Designing a minibinder against a putative acyl-CoA thioester hydrolase

The starting design is a helical minibinder of 66 residues, modelled against a helix, a strand and the neighbouring loops of a putative bacterial acyl-CoA thioester hydrolase. All structures and outcomes here come from computation, with nothing measured in an experiment.

Target sequence: MTDNIVPSPQATPAPEGGLPQDKELVLRVIPMPADVNANGDIFGGWVMAQVDLAGSVIPARHMGGRFATVAVNQFLFKQPVKVGDLLSFFATLVRVGNTSITVQVEVWAERQRPHYQCVKVTEATLTYVAIDEQGRPRPVPRPPTTAPEGNATA

Starting design: MSLYERIMELLKKGDNERLAKLLIEGLASRHKGKSKEQIYRIAKAIFKYMKSNPDKLTEDLVANFF

Predicted complex (target, then binder):
Amino acid sequence: MTDNIVPSPQATPAPEGGLPQDKELVLRVIPMPADVNANGDIFGGWVMAQVDLAGSVIPARHMGGRFATVAVNQFLFKQPVKVGDLLSFFATLVRVGNTSITVQVEVWAERQRPHYQCVKVTEATLTYVAIDEQGRPRPVPRPPTTAPEGNATA
Amino acid sequence: MSLYERIMELLKKGDNERLAKLLIEGLASRHKGKSKEQIYRIAKAIFKYMKSNPDKLTEDLVANFF
């Protein structure tokens, strides 16, 4: 009598899977068939567009208005992206300048076939500039000062 | 003239309008199921990268964008 395939309840290895444990997840997406080139691969332009979207999350919190991407640096396509990958985008604040914010984005893919894999597929550094309604650079707002909590009233 | 050579020529000239049109046309011809809005968004991302990194463009890298 052959045993049925047993669900995998066994003690697992250490929990330090491949995904970053110390960085903020800002975007998660599964590429769809519409995102492929004619050869069935996810094309780099689509990945670049997602990276820019993911990189905008931290600037959106700090800039209090309009901003624009002014530089895309150190953009590395480390591994191909495939249909069905679960893509996780992690962002790190690198620098806050007078009118700019620089972030690093890492993109990780989780694949189930032929077996579970977790690989970094892309990384990039992006710089965003706060702009006014005319598109001119403006200062990044200072973080709000914590006002005193309400005083006890009589 | 290859797509890569046309892109590099327009970058050297600083002809942003023709470069943007070339990117949009190249994406649209290869990705006919995408809307104009999707194509424009992707073209903008490619354009920003190319303007930031003109010295890093290779034929293989540019082919990967499309």

The binder's third helix lays I42, A45, I46 and Y49 against the target helix containing G45, W46, M48 and A49. Binder K48 forms a salt bridge with target D52, while binder S52 and N53 hydrogen-bond to the backbone of target V72 in the strand. On one flank, binder L27, H31 and K34 gather around target F43. In the fourth helix, binder L61 and F65 meet target F77, and binder N64 and F65 make backbone hydrogen bonds with target G44 and G45.

Each trial mutates the best design so far, called the incumbent, and is compared with it. Mutations always refer to the binder.

1. What happens when K56Y puts an aromatic ring in a binder loop? Result: the design ranks worse. The lysine only grazes target Q74, and the tyrosine finds no lasting partner. So little contact is involved that the interface does not explain the drop.

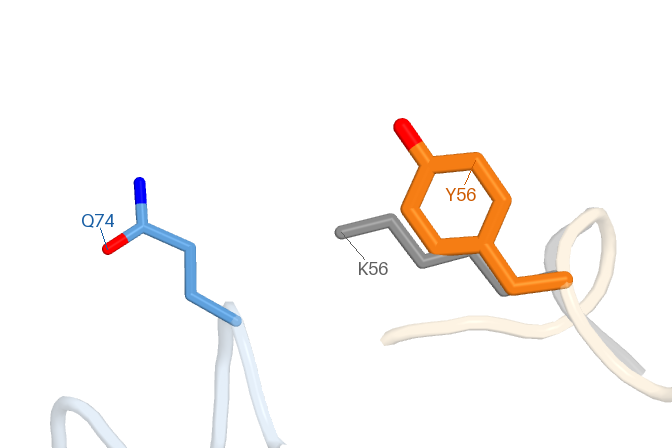
K56Y near target Q74, with the old side chain in gray, the new one in orange and target residues in blue. Throughout, dashed lines are the polar contacts of just the one model drawn; the text follows the consensus of the predictions, so the two can differ.

2. How does I46L, which moves a side-chain branch in the third helix, fare? Result: it ranks worse. Both isomers rest on target G45, and binder F65 even gains contact with target G44. Glycine exposes the target's backbone to close packing, so the exact shape lying over it may matter.

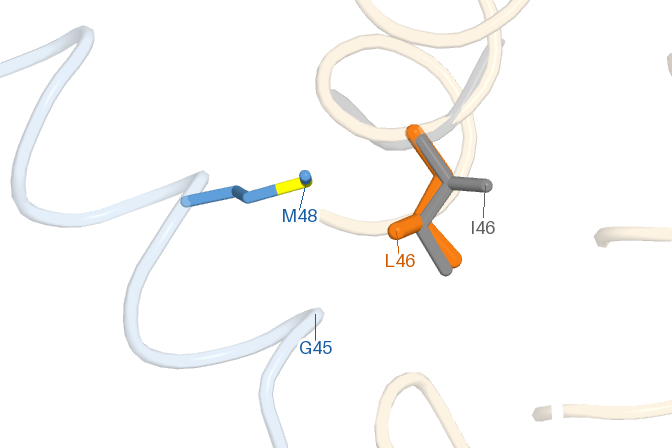
I46L beside target G45 and M48.

3. What about a polar ring at the same position, I46H? Result: this variant ranks far worse. Isoleucine covers target G45, but with histidine the binder cannot be placed reliably. Burying polar ring atoms without hydrogen-bond partners is a plausible cost.

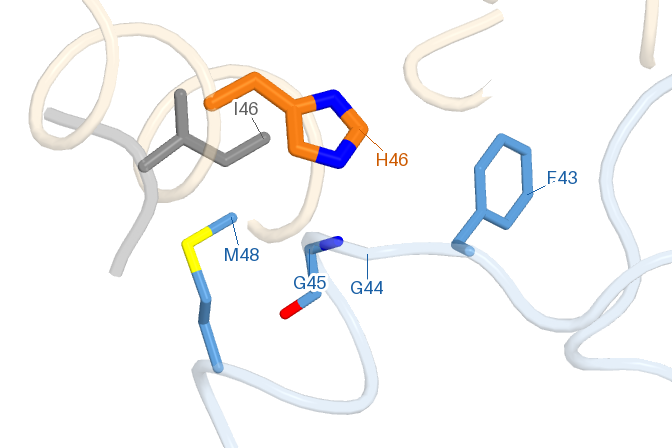
I46H with target F43, G44, G45 and M48.

4. Does a nonpolar ring, I46F, suit that spot? Result: it also ranks far worse, and the packing on target G45 gives way to an uncertain binding arrangement. Together, these substitutions suggest that the site favors isoleucine's compact shape as well as its hydrophobicity.

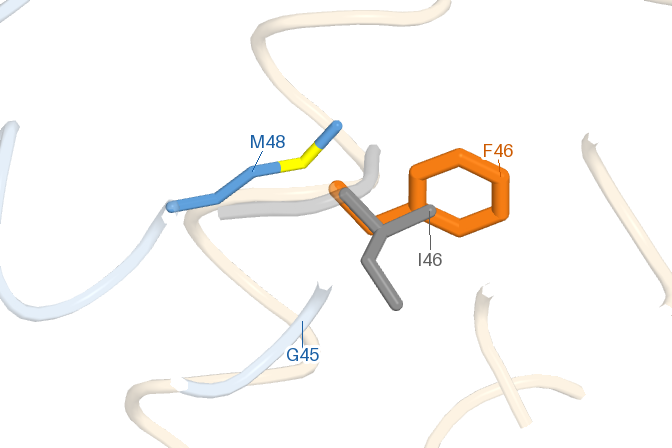
I46F next to target G45 and M48.

5. What does A45K, a long charged side chain in the third helix, do? Result: the design ranks far worse. Alanine nestles against target M48 and A49, whereas the lysine variant has no dependable placement. Although target D52 is nearby, the charge probably sits poorly against this nonpolar patch.

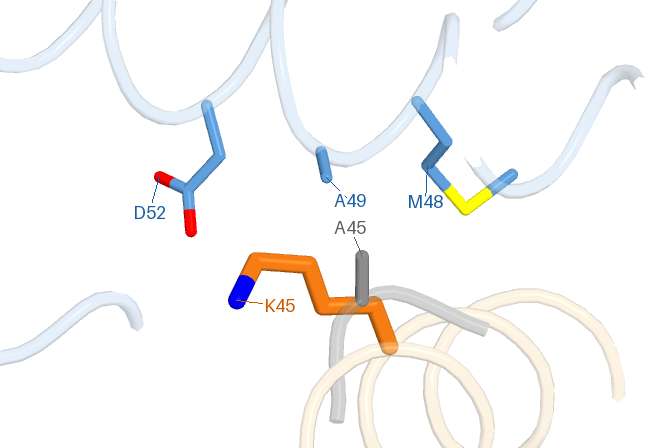
A45K with target M48, A49 and D52.

6. How does the fourth helix respond to F65L? Result: the variant ranks better and becomes the incumbent. Leucine keeps the ring's contacts with target M48 and F77 and the backbone hydrogen bond to target G45, and adds packing on target G44. The smaller hydrophobic side chain may settle more easily beside these glycines.

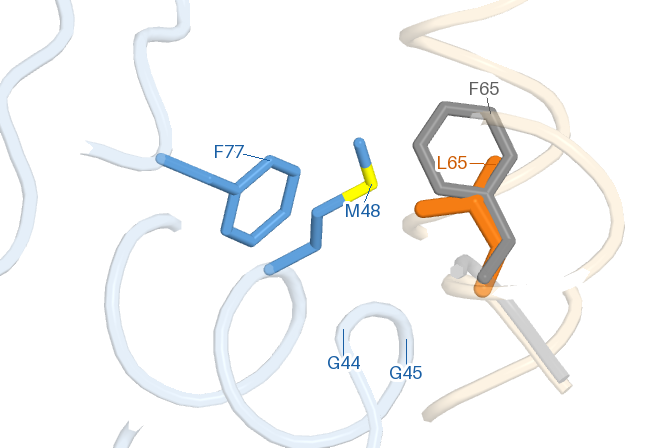
F65L among target G44, G45, M48 and F77.

7. What follows from combining I42F, A45W and L65T? Result: the combination ranks far worse. In the incumbent these positions cover target F43 through W46, along with M48, A49 and F77; the variant yields no trustworthy complex. Crowding by the rings or loss of leucine's packing could be responsible, but the effects cannot be separated.

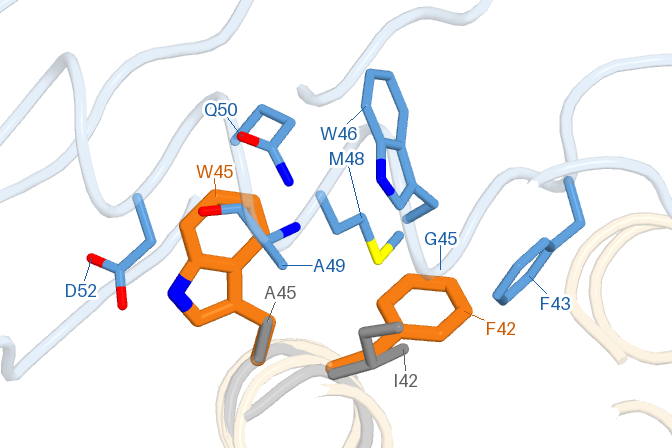
I42F and A45W, laid onto the earlier design's pose, with target F43, G45, W46, M48 and A49.

8. Is phenylalanine a match for the loop beside target F43, as in H31F? Result: it ranks worse. The new ring keeps histidine's contact with target F43 and also reaches target V36 and N37. These added contacts leave the decline unexplained, a reminder that touching more of the target need not help.

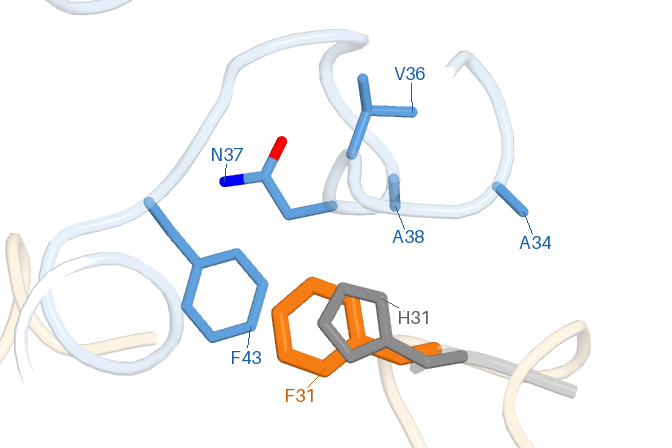
H31F near target V36, N37 and F43.

9. What comes of K34Y, in the same loop? Result: the design ranks better, and Y34 is carried forward with L65. Lysine makes a salt bridge with target D35 and a hydrogen bond to the backbone of target A34. Tyrosine instead hydrogen-bonds to D35 and leans on A34, while still touching target F43. A ring with a polar tip seems to suit this mixed surface, even though binder K48 loses its salt bridge with target D52.

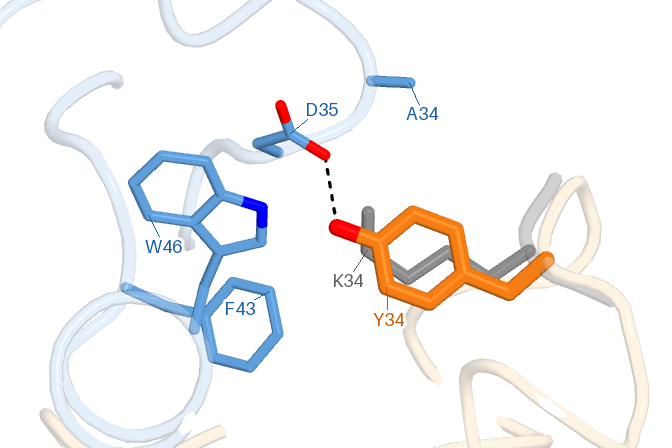
K34Y with target A34, D35, F43 and W46.

10. How do H31F, L65V and F66G behave together? Result: they rank far worse. The old residues touch target F43, fill the patch around target M48 and F77, and brush target N37; the new ones cannot be located with confidence. H31F was unfavorable alone, and trimming the last two side chains may add to the cost.

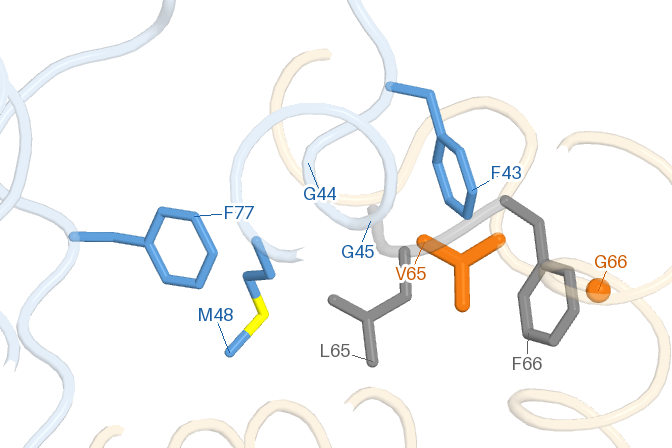
L65V and F66G beside target F43, G44, G45, M48 and F77.

11. Does exchanging one positive residue for another, K44R, matter? Result: the ranking is about the same, so the incumbent stays. Neither side chain at this third-helix position holds a steady contact with the target, which fits the lack of effect.

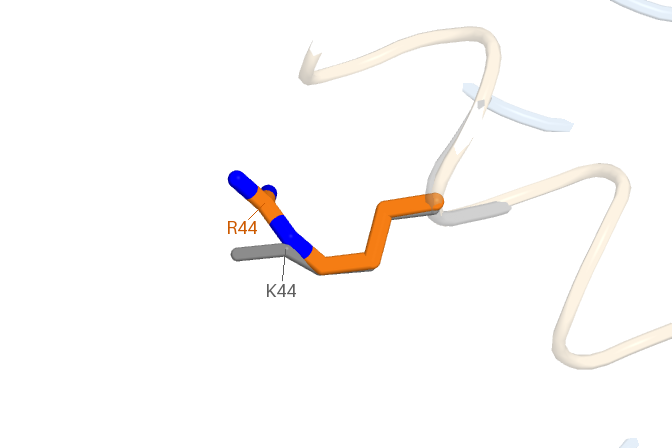
K44R, with no target residue close enough to be drawn.

12. What is the effect of an amide in the fourth helix, L65Q? Result: the variant ranks far worse. Leucine lies against target G44, M48 and F77, while glutamine leaves the binder's position unresolved. The two are similar in size, so polarity is the likelier problem.

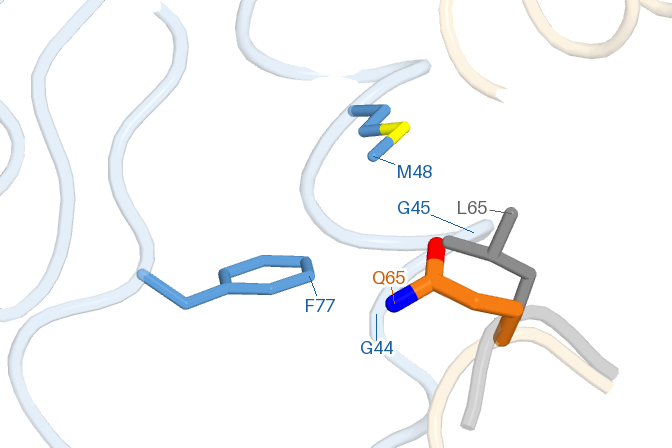
L65Q among target G44, G45, M48 and F77.

13. How does S52Q, a longer polar side chain facing the target strand, perform? Result: it ranks worse. Serine touches target V72 and hydrogen-bonds to its backbone. Glutamine bonds to the backbone of target V70 instead and rests on target A71. Binder H31 gains a hydrogen bond to target A34, but the shorter reach to V72 appears preferable.

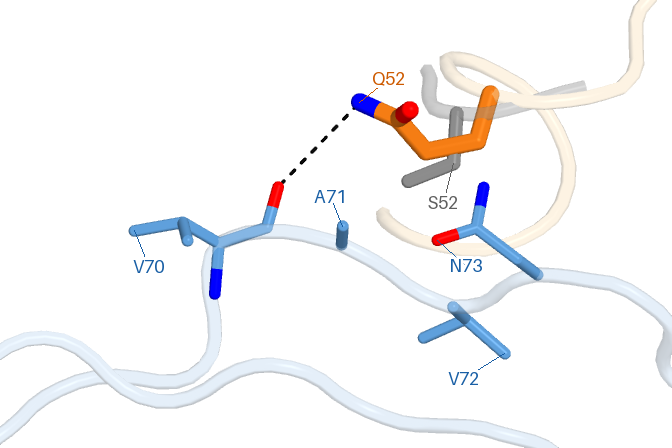
S52Q along target V70, A71, V72 and N73.

14. Where does the set I42T, S52Q and N64F land? Result: it ranks far worse. Threonine keeps isoleucine's contacts with target F43 and G45 but loses target A49, and glutamine only skims target V72, without serine's hydrogen bond. Phenylalanine retains the backbone bond to target G44 and adds packing on G44 and F77. The losses may outweigh that addition, though only S52Q has been tried alone.

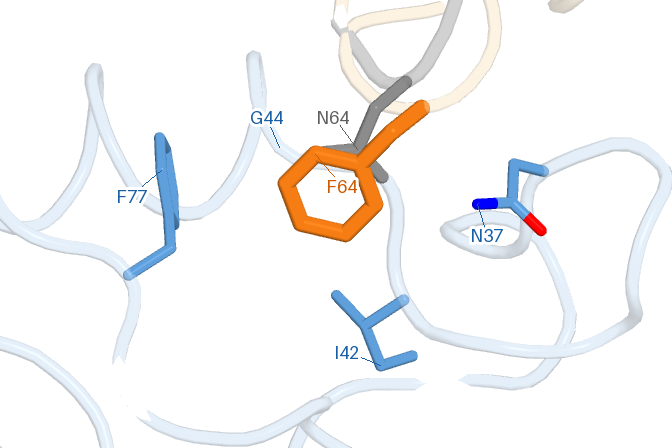
N64F with target N37, I42, G44 and F77.

15. And where does the set A45I, K48I and N64F land? Result: it ranks better, and all three mutations join the incumbent. Binder I45 keeps alanine's contacts with target M48 and A49 and extends to target D52 and V72. Binder I48 adds target A71 to lysine's contact with target T69, and binder F64 again lies on target G44 and F77. Elsewhere, binder Y49 picks up target V72, while binder Y34 and I42 release target A34 and A49, respectively. Broader nonpolar coverage is a reasonable explanation, but no single mutation can take the credit.

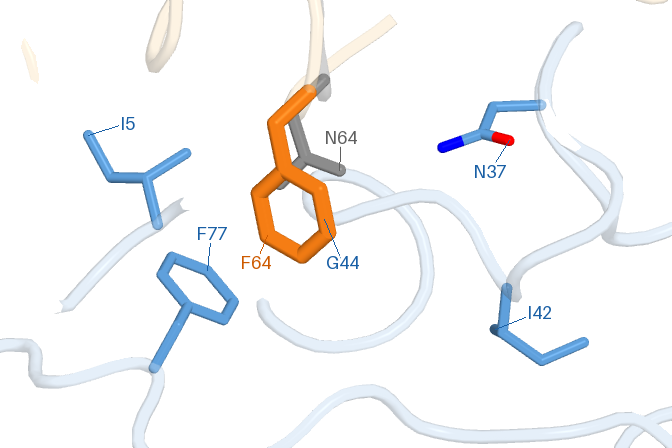
N64F with target I5, N37, I42, G44 and F77.

16. What do the polar substitutions H31N, Y49E and L65Y bring? Result: this design ranks far worse. Asparagine still touches target F43, but glutamate keeps only target V72, giving up the ring's contacts with M48 and F75. Binder Y65 holds target M48 and the backbone bond to G45, yet trades G44 and F77 for F75. Disrupted hydrophobic packing probably outweighs the contacts gained elsewhere with target D35 and N73.

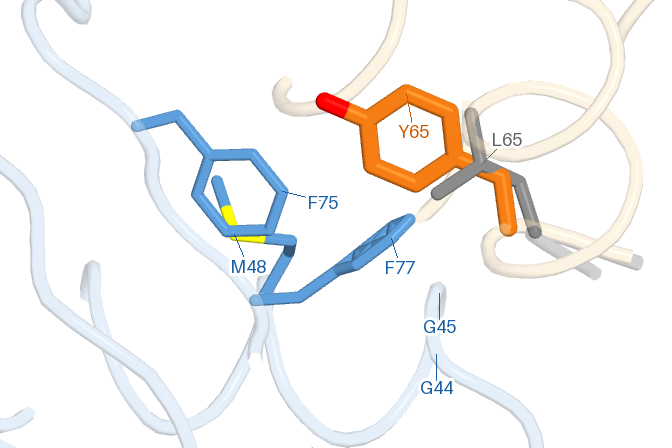
L65Y among target G44, G45, M48, F75 and F77.

17. Does lengthening an acid in the fourth helix, D60E, make a difference? Result: the ranking is essentially unchanged, and the mutation is not kept. Aspartate scarcely reaches target V6 and glutamate has no persistent contact, so the position looks peripheral.

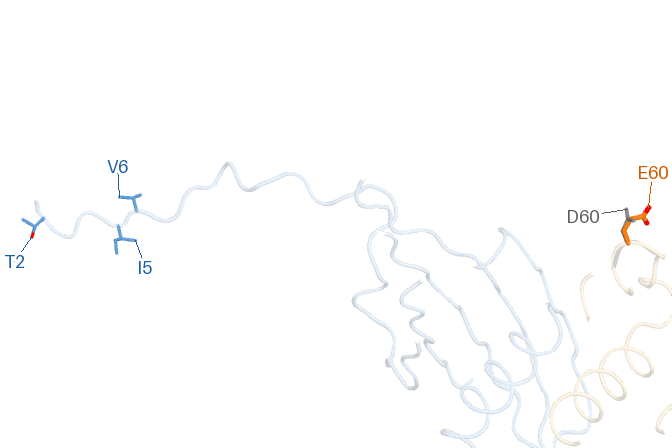
D60E near target T2, I5 and V6.

18. How does the third helix take I46F, Y49F and S52T? Result: the variant ranks worse. Binder F46 adds target M48 to the contact with G45, binder F49 keeps tyrosine's partners, and binder T52 preserves the hydrogen bond to target V72 while packing on A71 and V72. However, binder L27 loses target F43 and binder L65 loses target M48. I46F, unfavorable alone in an earlier design, may displace other packing, but its share here is uncertain.

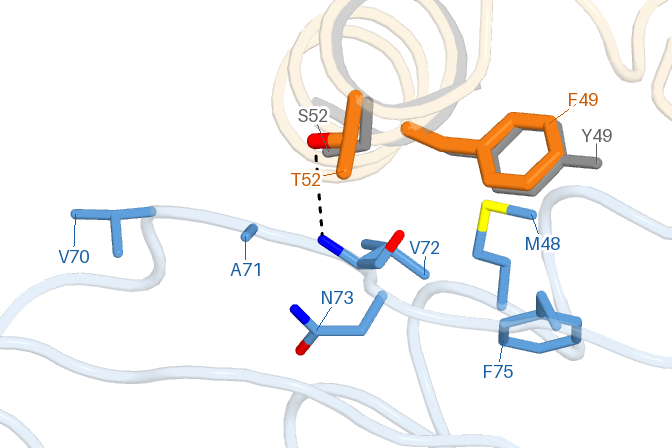
Y49F and S52T with target M48, A71, V72 and F75.

The best design overall is the incumbent from trial 15. It carries K34Y, A45I, K48I, N64F and F65L, ranks far better than the start, and has a confidently predicted interface.

Final design: MSLYERIMELLKKGDNERLAKLLIEGLASRHKGYSKEQIYRIAKIIFIYMKSNPDKLTEDLVAFLF

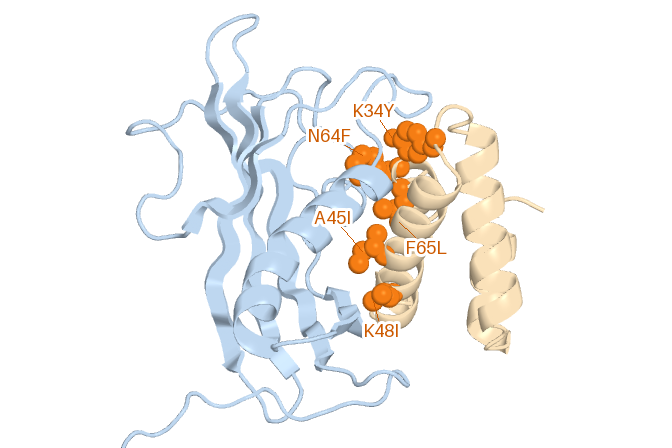
The whole final complex, with the target in pale blue, the binder in pale orange and side chains that differ from the start as orange spheres.

The predictions favor a closely fitted hydrophobic core over target G44, G45, M48, A49 and F77. On the binder, that means isoleucine at 46, leucine at 65, and the retained I42 and aromatic Y49, although those two were changed only in combinations. Isoleucines at 45 and 48 and phenylalanine at 64 are favored as a group, spreading the packing along the target strand and onto target F77, which binder L61 also touches.

Around this core, the favored design keeps specific hydrogen bonds: binder Y34 to target D35, the short S52 and its neighbour N53 to the backbone of target V72, and the backbone of binder residues 64 and 65 to the target glycines. Binder L27, H31 and Y34 enclose target F43.

The predictions argue against lysine at binder position 45, glutamine at 52 or 65, leucine or rings at 46, and phenylalanine at 31. Conservative swaps at binder positions 44 and 60 change little. In these models, extra contacts alone are a poor guide, and a side chain's shape and polarity need to suit the patch it covers.